User: Which surface of the target does this minibinder cover? The target is an AA1-like domain-containing protein from Helotiales.

Target: MHSTGLFVLALSAISSALPTITPRNNCKNPSTFTVNGFTTFTPAEGNTEHPAAVFFTISDDRNLGRVSCSRTGDITSKDAATCSDETTVFKWTGGALTVGETYDSCPDLVTVQTFGDIQLSLNCYPSVPPMPNGYGTQCQTPTGQVSGLFSRSQF

Starting binder: SEEAIAELKKALRIIDFQIDMDEIQIKKYKGDPEKQERFANWKERGETLYEQFEEALEKAEAAAQ

Predicted complex (target, then binder):
């Protein structure tokens, strides 16, 4: 179904100004994001079966669902990584999480990139069997959710 | 100052991430030359900003020593 930005005015004689049809507001620009379940794993020396990993899900205040983000191996790589939604990208420094989203802005549908950066405090504990990754160190945020602001954009 | 150095380092990290994101989008939009050109222009702008902030950081660090 094609959505048009124009509504046919049904009212014939509205006021000295043209009647304004208020369009349904189904378009929102993201301003905040929420990181869920942020977890890192660092394998113990000798654990060659499970690489280092970082994983989390992310959503924003458009409420369009959660996007899965993960990386294995060099989890602090200088290269950014794409999430399951290719318009969502992240980078982990070992202390800061940078996230970015590419979207078409309201109302003009101009392509925008928006960026946020948060410092994370992690609680770390040993990982041992039968935990899925075996021996190593697992770190998580204390509350399971951390929120931030998209503080920079380009267009 | 120490505050200025910290802010410059944060800006460089973010600009570097912006450049990486533009590179990812250029790859994504193979076959869409208008979008590829847009992201390439954004990447070039980011590289220019990175150089400017990098120079500013070097000066700030030298002044703090």
């Amino acid at each position: 179904m094609h959505s048009t930005g124009l509504f046919v005015l049904a009212l014939s004689a509205i006021s000295s100004a043209l009647p304004t049809i208020t369009p349904r507001n189904n378009c929102k620009n993201p301003s905040t994001f929420t990181v869920n379940g942020f977890t890192t794993f660092t394998p113990a020396e000798g654990n060659t079966e499970h690489p280092a990993a970082v994983f989390f899900t992310i959503s924003d205040d458009r409420n369009l669902g959660r996007v899965s983000c993960s990386r294995t191996g060099d989890i602090t790589s200088k290269d950014a990584a794409t999430c399951s939604d290719e318009t969502t990208v992240f980078k982990w420094t070992g202390g800061a999480l940078t996230v970015g989203e590419t979207y078409d802005s309201c109302p003009d549908l101009v392509t925008v990139q928006t960026f946020g950066d948060i410092q994370l405090s992690l609680n770390c504990y040993p990982s041992v069997p039968p935990m899925p990754n075996g021996y190593g160190t697992q770190c998580q945020t204390p509350t399971g959710q951390v929120s931030g602001l998209f503080s920079r954009s380009q267009f | 100052s120490e505050e200025a150095i910290a802010e410059l380092k944060k800006a460089l990290r973010i600009i570097d991430f912006q450049i990486d994101m533009d590179e990812i989008q250029i790859k994504k939009y193979k076959g869409d030359p208008e979008k590829q050109e847009r992201f390439a222009n954004w990447k070039e702008r980011g590289e220019t900003l990175y150089e400017q902030f990098e120079e500013a950081l070097e000066k700030a660090e030298a002044a703090a020593q």

Model: It covers a face of beta strands and neighbouring loops. The binder's helix 1 lies across target V89, T98 and F115, while helix 2 reaches target T111 and Q154. All structures and effects on binding here are computed predictions, not measurements. Each round edits the best design so far, called the template.

User: Binder F17, in helix 1, nestles among target A80, V89 to K91, T98 to G100 and F115. Does F17Y reduce affinity?

Model: Yes, predicted affinity falls sharply, and the template stays. No reliable bound arrangement emerges. The added hydroxyl may be hard to fit or bury in this snug site.

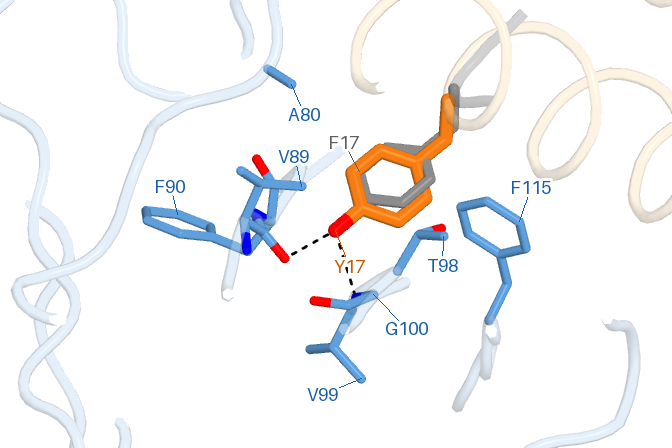
F17Y is shown with the old side chain gray, the new one orange and target residues, including V89, T98 and F115, blue. Only one of the repeated predictions is pictured each time, with dashes for its possible hydrogen bonds; the text follows the consensus of the predictions, so the two can differ.

User: Q18, in helix 1, touches target F115 and hydrogen bonds to target R152. Would Q18I strengthen the grip?

Model: Yes, modelled binding strengthens greatly, and Q18I joins the template. Isoleucine rests against target F115 and S153. The gain may come from removing a polar amide from beside the aromatic ring.

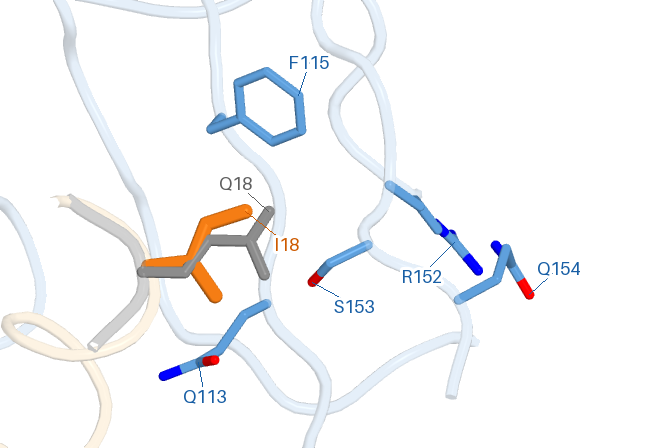
Q18I is shown with target F115, R152 and S153.

User: K10, in helix 1, grazes target D117. How does K10S alter the interaction?

Model: The predicted interaction is essentially unaltered, so K10 stays. Serine makes no lasting target contact, suggesting that the lysine contributes little.

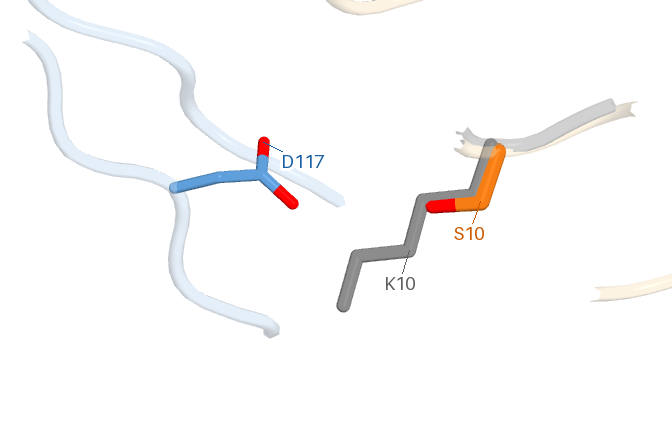
K10S is shown with target D117.

User: M21, in helix 1, lies on target V89, G100, E101 and Q113. Would M21R make a stronger or weaker candidate?

Model: Weaker, the prediction suggests, so M21 stays. Arginine touches target V89 and Q113 and hydrogen bonds to the target's T114 backbone, but leaves G100 and E101. Uncharged methionine probably suits this shallow patch better.

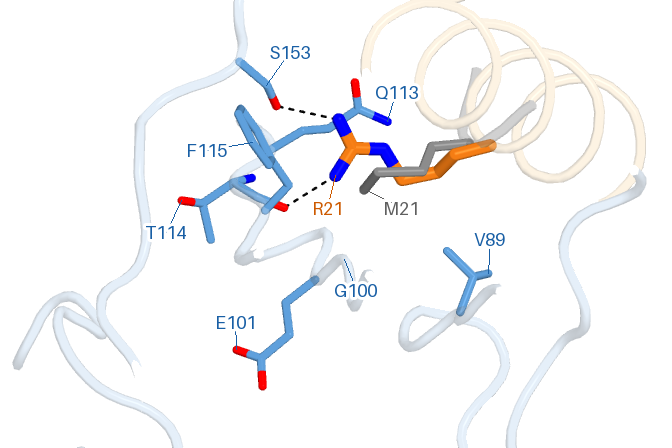
M21R is shown with target V89, G100, Q113 and T114.

User: Binder F17 sits against the target's V89 and T98 strands, while F53, in helix 2, has no lasting target contact. Do F17L and F53Y together reduce affinity?

Model: No, they raise predicted affinity, and both enter the template. Leucine keeps most of the ring's partners, losing target A80 and G100 but gaining F115, while binder Y53 stays off the interface. Leucine may fit more easily, but neither edit can be credited alone.

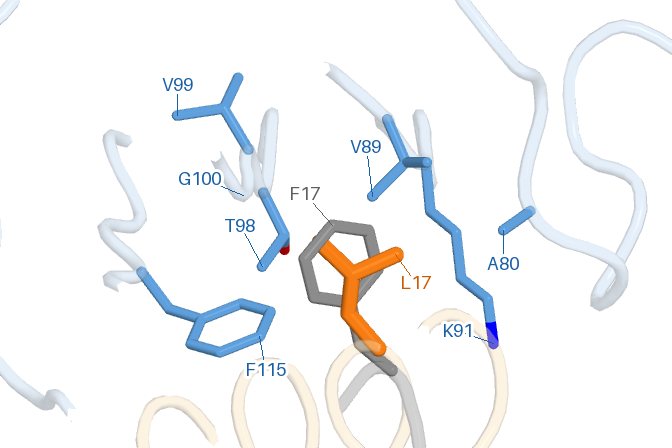
F17L is shown with target V89, K91, T98 and F115.

User: L49, in helix 2, brushes target R152. Would L49K tighten the grip?

Model: No, computed binding stays roughly level, and L49 remains. Lysine finds no steady target partner, so this position seems peripheral.

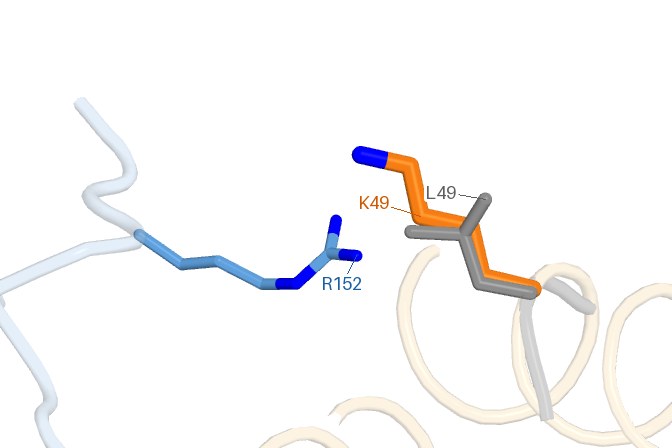
L49K is shown with target R152.

User: Q25, in helix 1, only skims target E86, T102 and Q113. What does Q25M do to the interaction?

Model: The predicted interaction is enhanced, and Q25M is carried forward. Methionine settles against target T87 and T102, and binder M21 also gains contact with that T102. A flexible nonpolar chain plausibly suits the threonines' methyl groups.

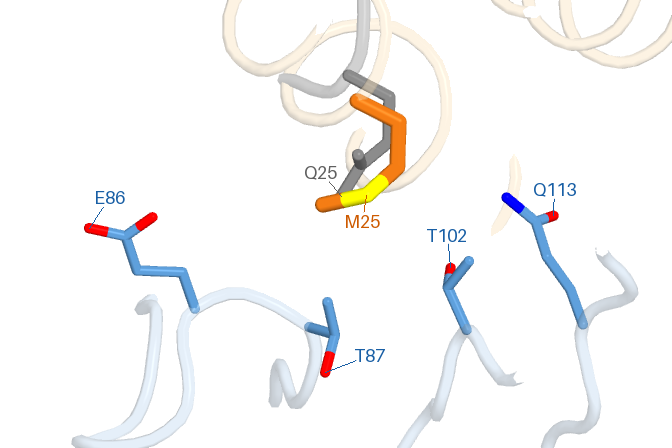
Q25M is shown with target E86, T87 and T102.

User: Binder L17 fills the site around target V89, T98 and F115, and binder L49 brushes target R152. Is L17W with L49Y a stronger or weaker candidate?

Model: Far weaker, by prediction, and neither edit is kept. The binder has no dependable placement. Tryptophan may overcrowd the site, echoing tyrosine there, though L49Y could contribute.

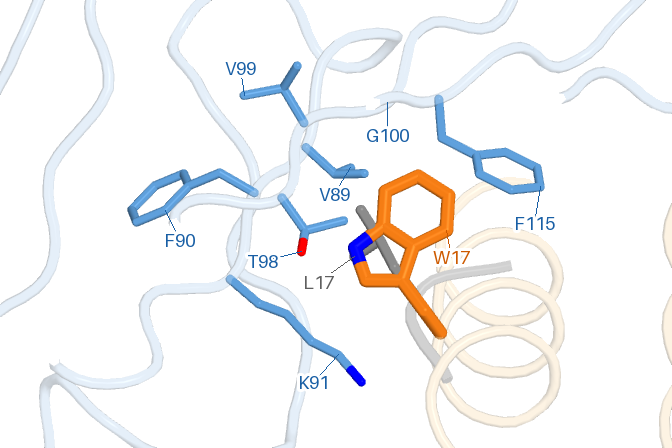
L17W is shown with target V89, T98 and F115.

User: R38, in helix 2, hydrogen bonds to the backbone of target T111. Does R38K lower affinity?

Model: No, expected affinity is about the same, and R38 stays. Lysine keeps that bond and leans on the threonine, so either long basic side chain seems adequate.

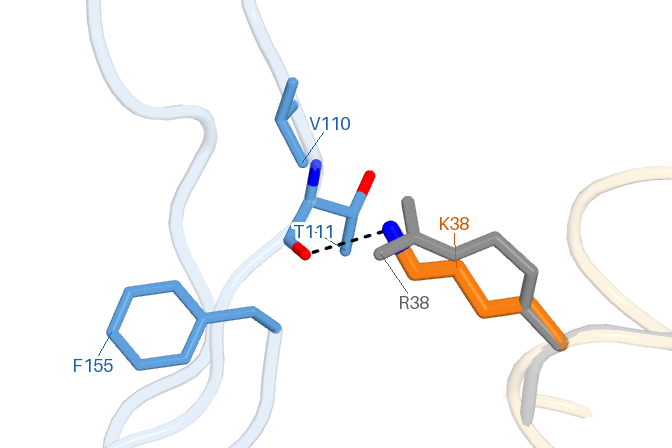
R38K is shown with target V110, T111 and F155.

User: I14, in helix 1, contacts target F115, D117 and R152. Would I14N strengthen binding?

Model: No, it greatly weakens the modelled grip, so I14 stays. Asparagine retains only target F115, which binder L17 stops touching. A polar amide probably disrupts the nonpolar cluster around that ring.

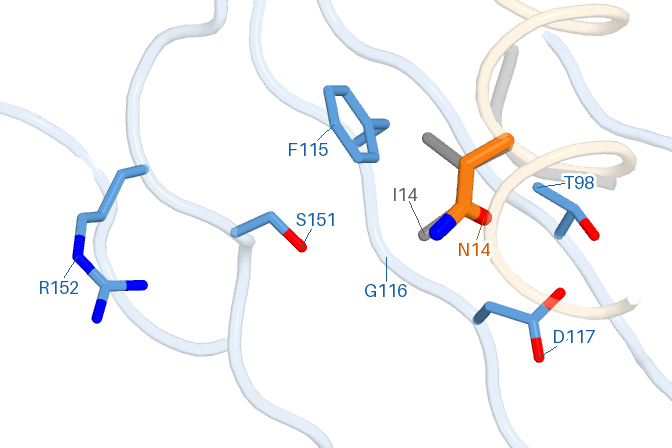
I14N is shown with target F115, D117 and R152.

User: In helix 1, K10 now rests on target D117, and D16 forms a salt bridge with target K91. How do K10Q and D16G together affect the interaction?

Model: They leave it much the same in the prediction, and neither is kept. Glutamine hydrogen bonds to target D117, while glycine hardly reaches target K91. The bridge may be dispensable, or the edits may offset each other.

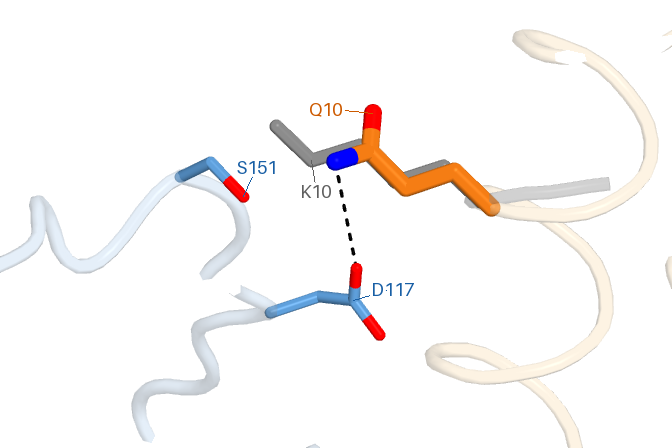
K10Q is shown with target D117 and S151.

User: W42, in helix 2, covers target V112, Q113, Q154 and F155. Would W42Y be a stronger or weaker candidate?

Model: Weaker, as modelled, so W42 stays. Tyrosine holds target Q154 and F155 but loses the others, probably because its smaller ring spans less surface.

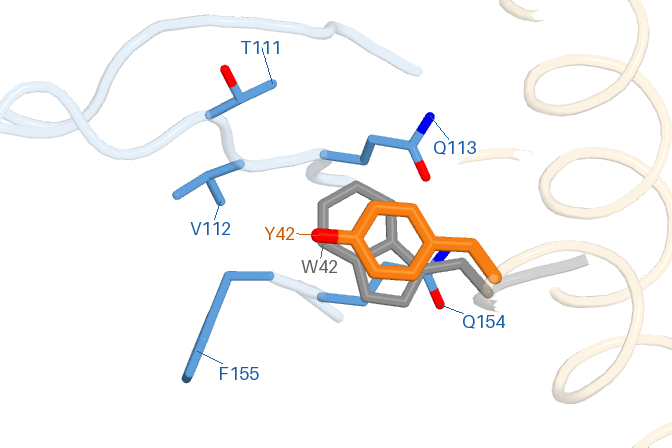
W42Y is shown with target V112, Q113, Q154 and F155.

User: Binder I18 now touches target F115, R152 and Q154. Does I18G reduce affinity?

Model: No, predicted affinity holds about steady, and the template keeps I18. Glycine only grazes target F115, while binder I15 picks up target R152, perhaps compensating. The earlier gain here may owe more to losing glutamine than to isoleucine's packing.

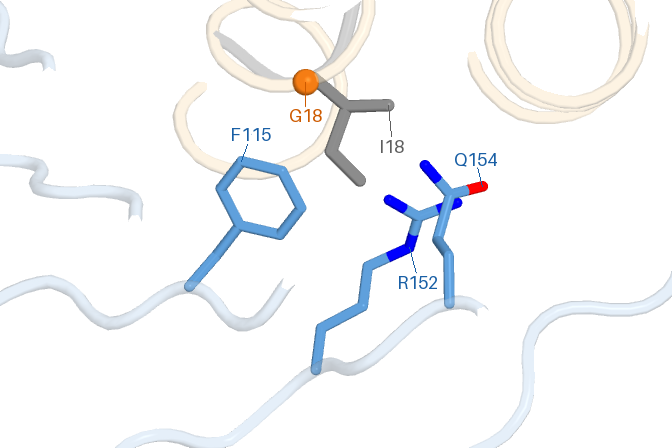
I18G is shown with target F115, R152 and Q154.

User: D22, in helix 1, hydrogen bonds to target Q113 and Q154, and R45, in helix 2, skims that Q154. Would D22E with R45M strengthen the grip?

Model: No, computed binding stays roughly where it is, and neither is adopted. Glutamate keeps the same partners, and methionine only brushes target R152 and Q154, so the local chemistry seems largely preserved.

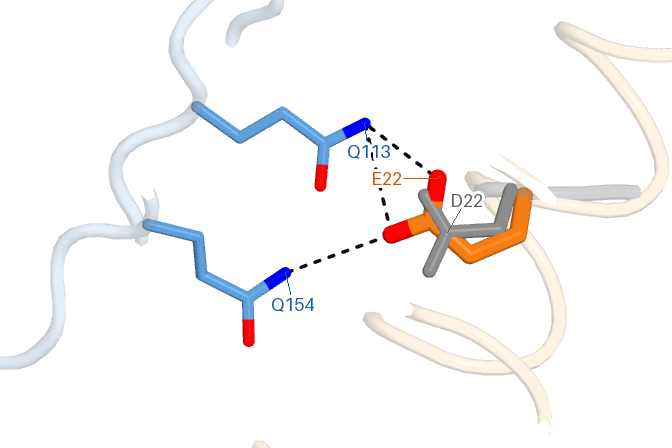
D22E is shown with target Q113 and Q154.

User: Binder W42 still spans target V112, Q113, Q154 and F155. How does W42I change the interaction?

Model: The predicted interaction is diminished, so W42 remains. Isoleucine reaches only target F155. As with tyrosine, reduced coverage is the likely cause.

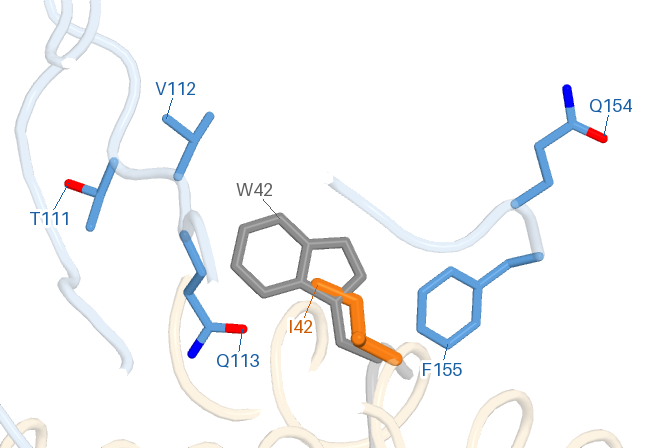
W42I is shown with target V112, Q113, Q154 and F155.

User: Binder D16 pairs with target K91. Is D16E a stronger or weaker candidate?

Model: Neither; it is predicted to be about equivalent, and D16 stays. Glutamate preserves the salt bridge, which apparently tolerates either length.

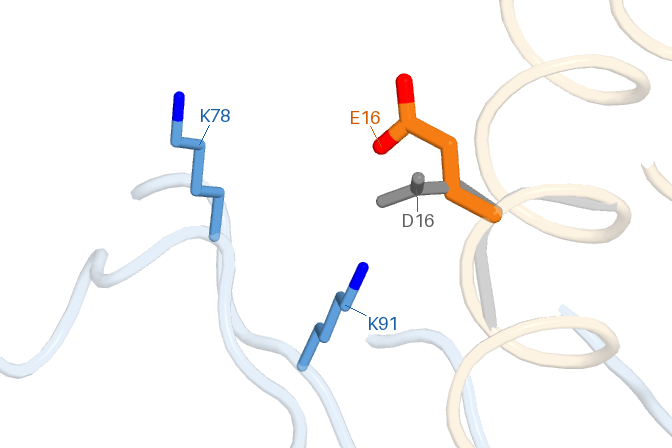
D16E is shown with target K78 and K91.

User: Which design is best overall?

Model: The template carrying F17L, Q18I, Q25M and F53Y is predicted to bind far better than the start, with a confidently modelled interface.

Final binder: SEEAIAELKKALRIIDLIIDMDEIMIKKYKGDPEKQERFANWKERGETLYEQYEEALEKAEAAAQ

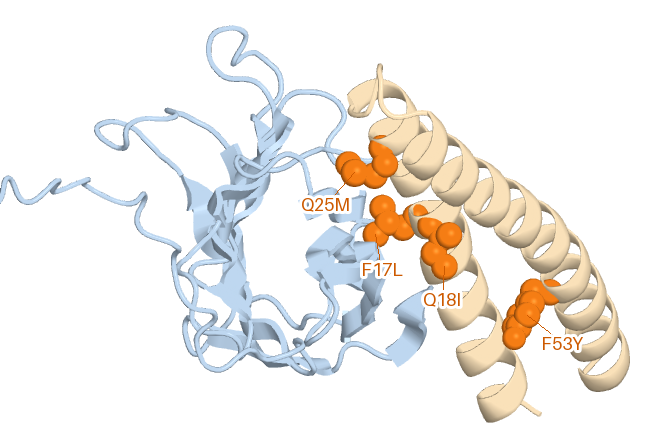
The final complex is shown with the target pale blue, the binder pale orange and side chains that differ from the start as orange spheres.

User: What does this target want from a binder?

Model: The predictions favor a nonpolar stripe along helix 1: isoleucine at 14 beside target F115, leucine or phenylalanine at 17 between target V89 and T98, and methionines at 21 and 25 near target T102. At binder position 18, isoleucine does much better than glutamine, although glycine serves about as well in a later template. On helix 2, they favor a broad tryptophan at 42 across target V112, Q113, Q154 and F155.

Around this core, binder positions 16, 22 and 38 make polar contacts and tolerate swaps that keep their charge. The predictions argue against asparagine at 14, tyrosine and probably tryptophan at 17, arginine at 21, and smaller side chains at 42.